Nanobody design against a FecR N-terminal domain-containing protein

The target is a FecR N-terminal domain-containing protein from Herbaspirillum: MSQPSASSLSWQTAVSWVMREHEQDGLGQPEQQALQQWLQADPAHLAAYREARTMWLALGFIPAPGERG

The starting nanobody, numbered sequentially along its chain, is: QVQLQESGGGLVQPGGSLRLSCAASGFILEVASMSWVRQAPGEGREWVSRIDWFGNKTYYADSVKGRFTIARDNVKNTLYLLMDSLKSDDTAVYYCARIRGNTNDISAVDYWGQGTQVTVSS

All structures and binding effects here are computed estimates that experiments would have to confirm.

Do the binder replacements G55E and N56T help or hurt? Neither, by prediction, so the starting nanobody remains the working design. In CDR2, E55 rests against target L57, which glycine only grazes, and T56 gains a faint contact with target R53. These additions appear to matter little.

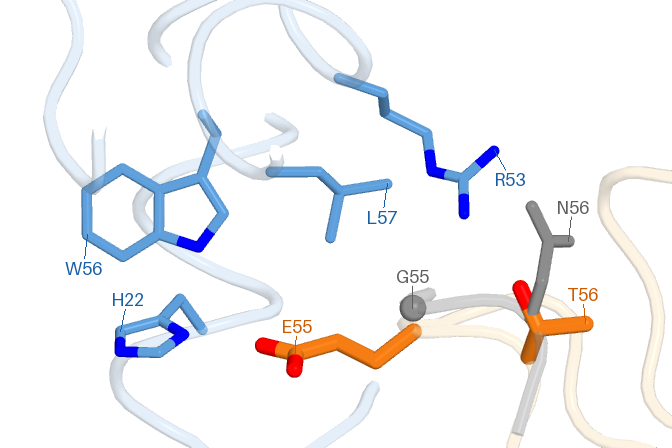
G55E and N56T with target H22, R53, W56 and L57, showing old side chains in gray, new ones in orange and target residues in blue. Here and below, any dashes link polar atoms that lie close in one sampled model; some don't hold up in repeat predictions, and the text doesn't count them.

Is F54Y with D110S beneficial, detrimental or neutral? Neutral, in the model, and neither is kept. F54 in CDR2 lies against target V18, E21, R53 and W56, whereas tyrosine keeps only E21. In CDR3, S110 gives up the aspartate's marginal contact with target Q29.

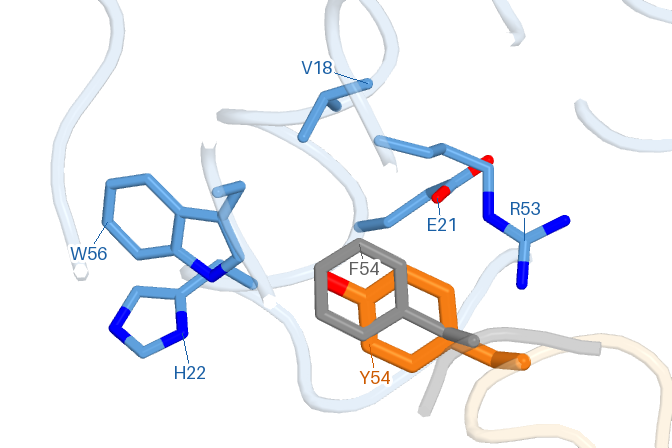
F54Y with target V18, E21, H22, R53 and W56.

Is binding diminished in the candidate carrying F54Y and N102D? No, predicted binding is about the same, and the working design stands. Y54 only skims target E21 and R53, while D102 in CDR3 loses a faint contact with target D25. The phenylalanine's broad packing again looks dispensable.

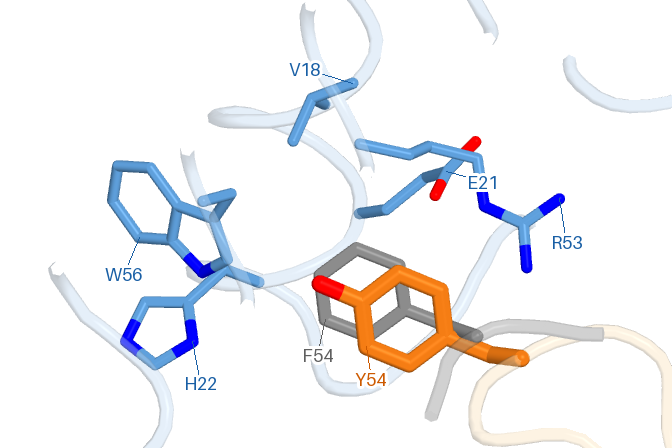
F54Y beside target V18, E21, H22, R53 and W56.

If we swap in E30Y and D110L, does the binder hold on any differently? Yes, its predicted hold is far weaker, and both are dropped. E30 in CDR1 forms salt bridges with target R50 and R53, while binder D110 merely brushes target Q29. The candidate has no reliable bound structure, but losing the charge that pairs with those arginines is a plausible cause.

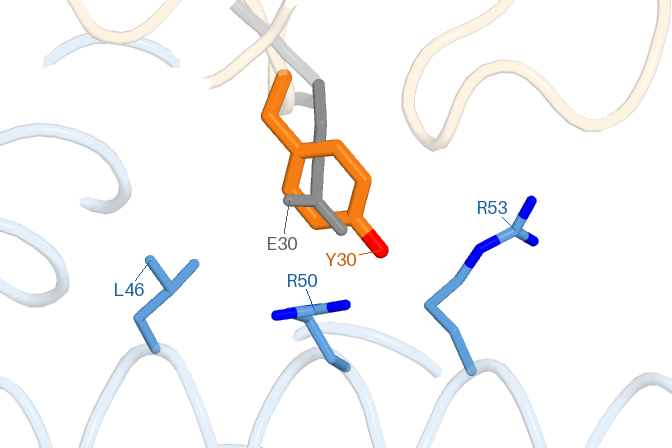
E30Y with target L46, R50 and R53.

How would G101N and D110Y change engagement with the target? They leave modelled engagement essentially unchanged and are not kept. In CDR3, N101 lightly reaches target D25 and G26, where glycine makes no steady contact. Y110 settles against target Q29, but binder R100 loses that same contact, suggesting an even trade.

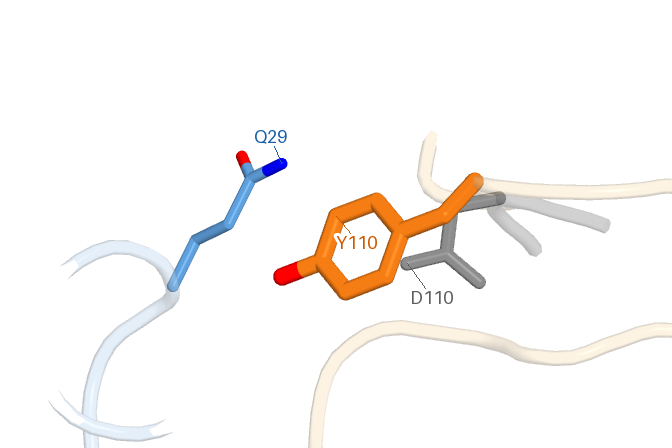
D110Y with target Q29.

How do G26T and E30Q alter the interaction? The predicted interaction is greatly diminished, so both are discarded. In CDR1, G26 only grazes target Q40, whereas E30 pairs with the target arginines. Glutamine has nearly glutamate's shape without its charge, which points toward charge as the requirement. However, this candidate cannot be placed reliably, and G26T may contribute.

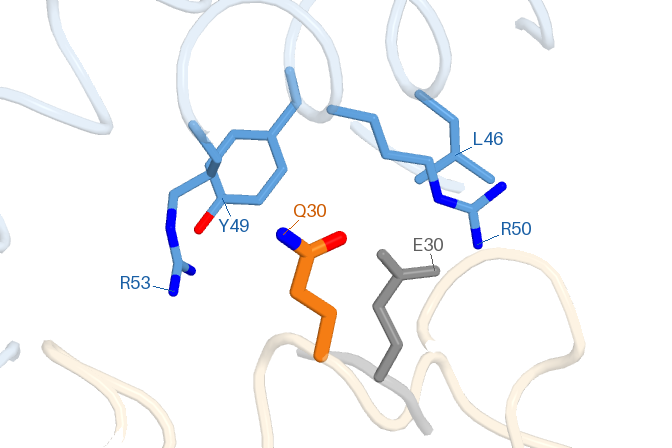
E30Q with target L46, Y49, R50 and R53.

Do F54N and R100L help or hurt? They help predicted binding, and both enter the working design. N54 trades the aromatic packing for light contact with target H22 and R53. In CDR3, L100 lies against target G28, Q29 and Q32, where arginine reaches only Q29, and binder G101 gains a backbone-to-backbone hydrogen bond with target L27. Binder W53 shifts from target L27 to G26, and binder V31 loses its backbone hydrogen bond to target Q36. The shorter, uncharged leucine may let CDR3 sit closer to the target loop, though neither replacement is tested alone.

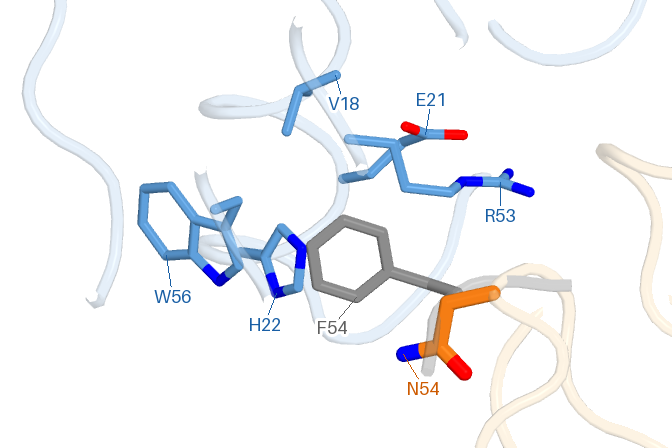
F54N with target V18, E21, H22, R53 and W56.

Is I99V with V109I beneficial, detrimental or neutral? The prediction is neutral, and the working design stays. Neither CDR3 position contacts the target steadily, before or after these small changes in hydrophobic bulk.

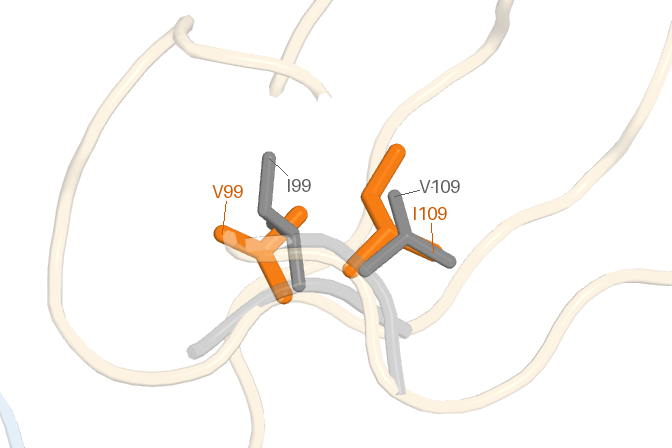
I99V and V109I, with no target residue close enough to draw.

Is binding diminished with A32V and I99V? No, it is predicted to be enhanced, and both are carried forward. A32 in CDR1 only brushes target Q32 and Q36, whereas the larger valine sits against Q32. Binder W53 also gains a hydrogen bond to target D25. Because V99 makes no steady contact and brings no gain in the previous candidate, a snugger fit at binder position 32 is the likely cause.

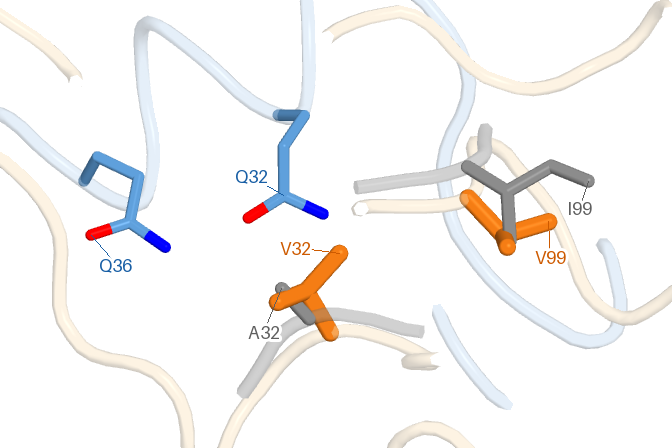
A32V and I99V with target Q32 and Q36.

If we swap in E30D and N54I, does the binder hold on differently? Yes, its modelled hold weakens, and neither is kept. D30 retains both salt bridges but no longer packs against target R50, while I54 makes fuller contact with target H22, R53 and L57. Binder V31 loses target L35, and binder W53 loses its bond to target D25. The shorter acid may shift the binder, but the isoleucine could also be responsible.

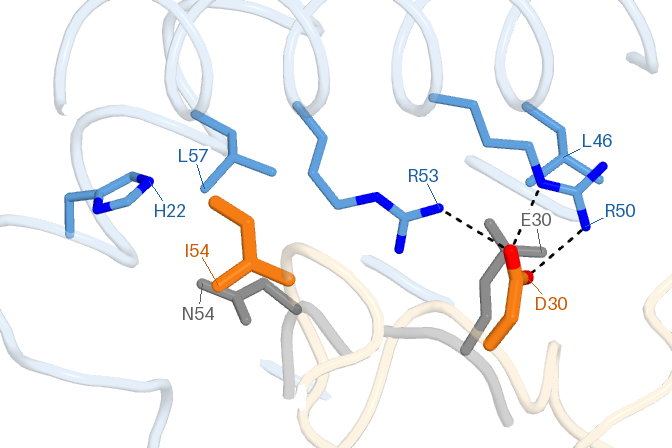
E30D and N54I with target H22, L46, R50, R53 and L57.

How would V31T and L100R change engagement? They sharply weaken predicted engagement and are dropped. V31 in CDR1 nestles among target L35, L39 and Y49, a hydrophobic patch that probably suits threonine's hydroxyl poorly. L100R also removes the leucine lying along target G28, Q29 and Q32. No dependable bound arrangement emerges, and either replacement could contribute.

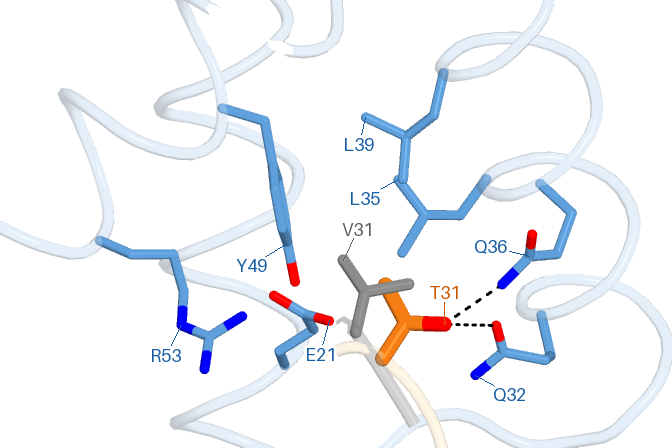
V31T with target E21, Q32, L35, Q36, L39, Y49 and R53.

How do V31Y and D110N alter the interaction? The computed interaction is greatly diminished, and the working design stands. The new contacts are uncertain, but tyrosine may be too large for valine's place among target L35, L39 and Y49. Binder D110 hardly reaches target Q29 and is replaced in earlier neutral candidates, making it the weaker suspect.

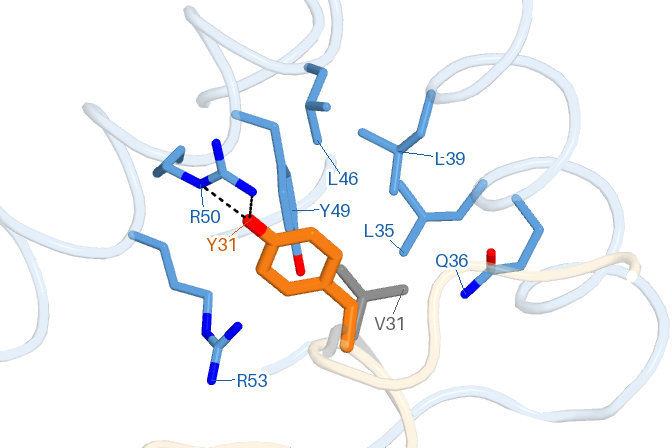
V31Y with target L35, Q36, L39, L46, Y49, R50 and R53.

Do N56S and K57R help or hurt? They help, by prediction, and both join the working design. In CDR2, S56 grazes target L57 just as asparagine does, and neither lysine nor arginine at binder position 57 touches the target steadily. The contacts do not explain this gain.

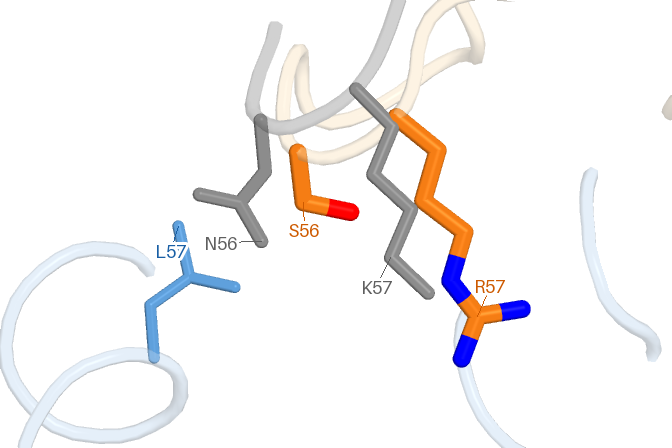
N56S and K57R with target L57.

Is V32N with R98T beneficial, detrimental or neutral? Detrimental, in the model, so neither stays. Binder N32 keeps valine's contact with target Q32 and adds a hydrogen bond to it, as does the backbone of binder V31. In CDR3, however, T98 loses a faint contact with target Q29, L100 leaves target Q32, and G101 and N102 lose their hydrogen bonds to target L27 and D25. These losses seem to outweigh the new bonds.

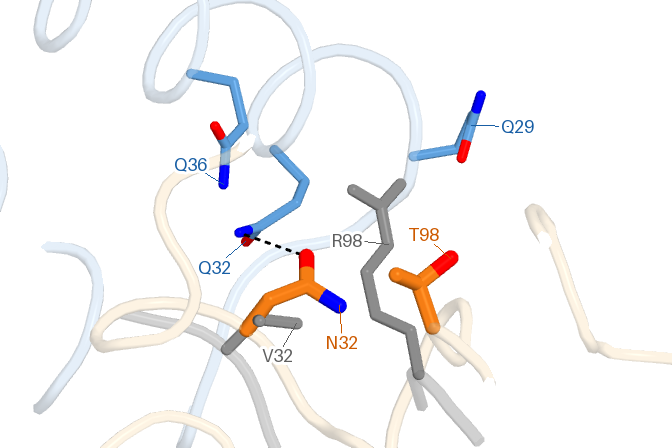
V32N and R98T with target Q29, Q32 and Q36.

Is binding diminished with W53Y and S56F? No, predicted binding is about the same, and the working design is retained. W53 in CDR2 covers target E21, H22, D25 and G26 and hydrogen-bonds to D25, while the smaller tyrosine keeps only E21 and G26. Closer packing of binder F56 against target L57, and of binder N54 against target R53, may compensate.

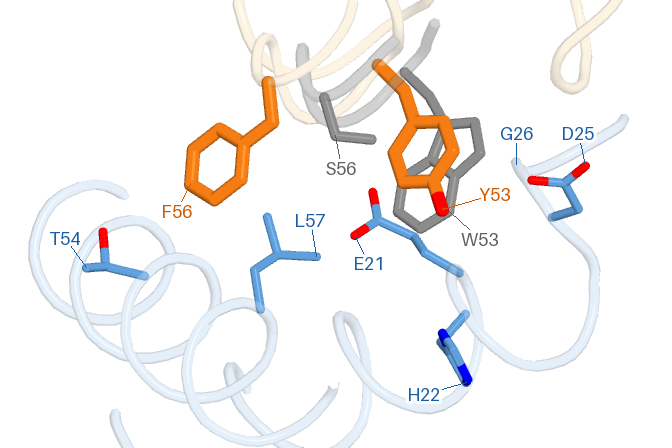
W53Y and S56F with target E21, H22, D25, G26, T54 and L57.

If we swap in V32A and S56T, does the binder hold on differently? Yes, it is expected to hold less well, and both are set aside. Alanine scarcely reaches target Q32, and binder W53 loses its bond to target D25, although T56 packs more closely against target L57. This mirrors the earlier gain with A32V and supports a role for the valine.

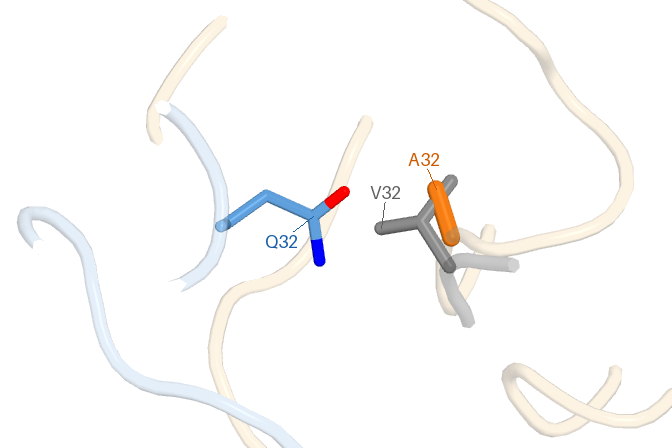
V32A with target Q32.

How would V31H and L100T change engagement? They greatly weaken modelled engagement and are not adopted. Both put more polar side chains where hydrophobic ones fit, with V31 against target L35, L39 and Y49 and L100 against target Q29 and Q32. Lost packing is a reasonable guess, though there is no trustworthy complex to inspect.

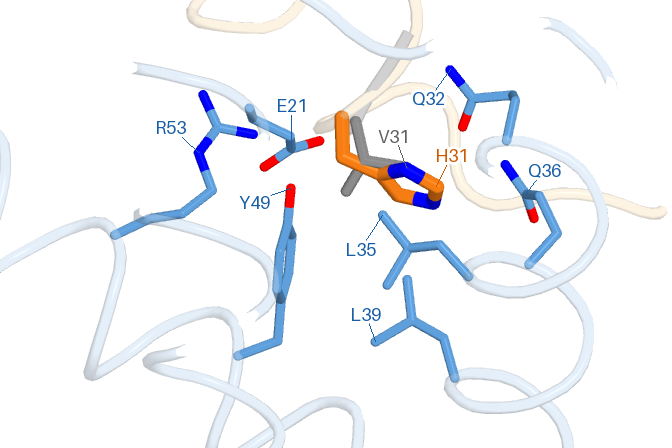
V31H with target E21, Q32, L35, Q36, L39, Y49 and R53.

How do V31T and N54E alter the interaction? The predicted interaction is greatly diminished, and both are discarded. T31 keeps target L39 and Y49 but loses L35, gaining a hydrogen bond to Q36 and a backbone one to R53. E54 lies against target L57, which asparagine only brushes. Binder W53 and D110 gain packing on target R53 and Q29 respectively, yet binder E30 loses its salt bridge and backbone bond to R53, and W53 its bond to target D25. Either replacement may drive this apparently costly rearrangement.

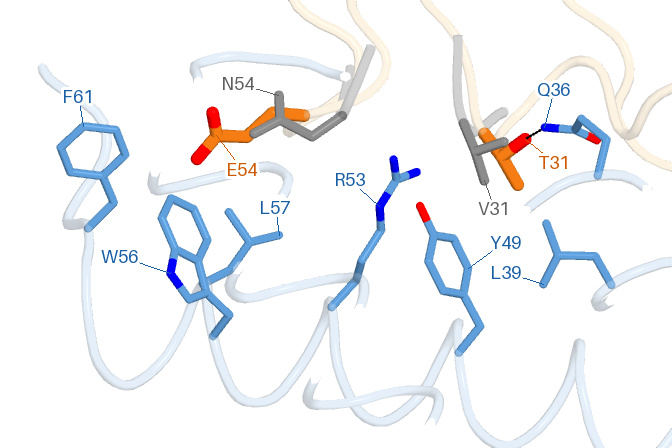
V31T and N54E with target Q36, L39, Y49, R53, W56, L57 and F61.

The best design overall carries A32V, F54N, N56S, K57R, I99V and R100L. It is predicted to bind far better than the starting nanobody, with moderate confidence in its modelled interface.

Its sequence is: QVQLQESGGGLVQPGGSLRLSCAASGFILEVVSMSWVRQAPGEGREWVSRIDWNGSRTYYADSVKGRFTIARDNVKNTLYLLMDSLKSDDTAVYYCARVLGNTNDISAVDYWGQGTQVTVSS

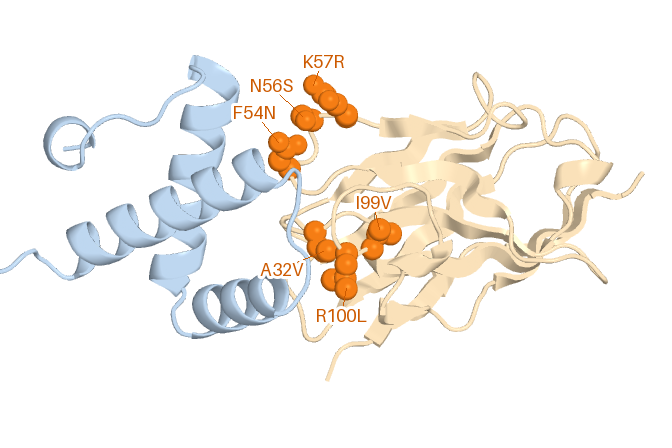
The final complex, with the target in pale blue, the binder in pale orange and side chains that differ from the start as orange spheres.

For this target, the predictions favor a CDR1 with glutamate at 30 to pair with target R50 and R53, valine at 31 to fit among target L35, L39 and Y49, and valine at 32 to reach target Q32. Binder I28 also lies against target L39, Q40 and L46, though it is never varied.

Around the target loop, they favor an aromatic residue at binder position 53 and leucine at 100, with binder G101 and N102 hydrogen-bonding to target L27 and D25. Binder position 54 need not be aromatic, and S56 with R57 is favored for reasons the contacts leave open.

Although each candidate changes a pair of residues, the predictions consistently argue against neutralizing binder E30 or making V31 polar or bulky. More tentatively, they disfavor shortening E30, shrinking V32, and adding hydrogen bonds at the expense of those already made with the target loop.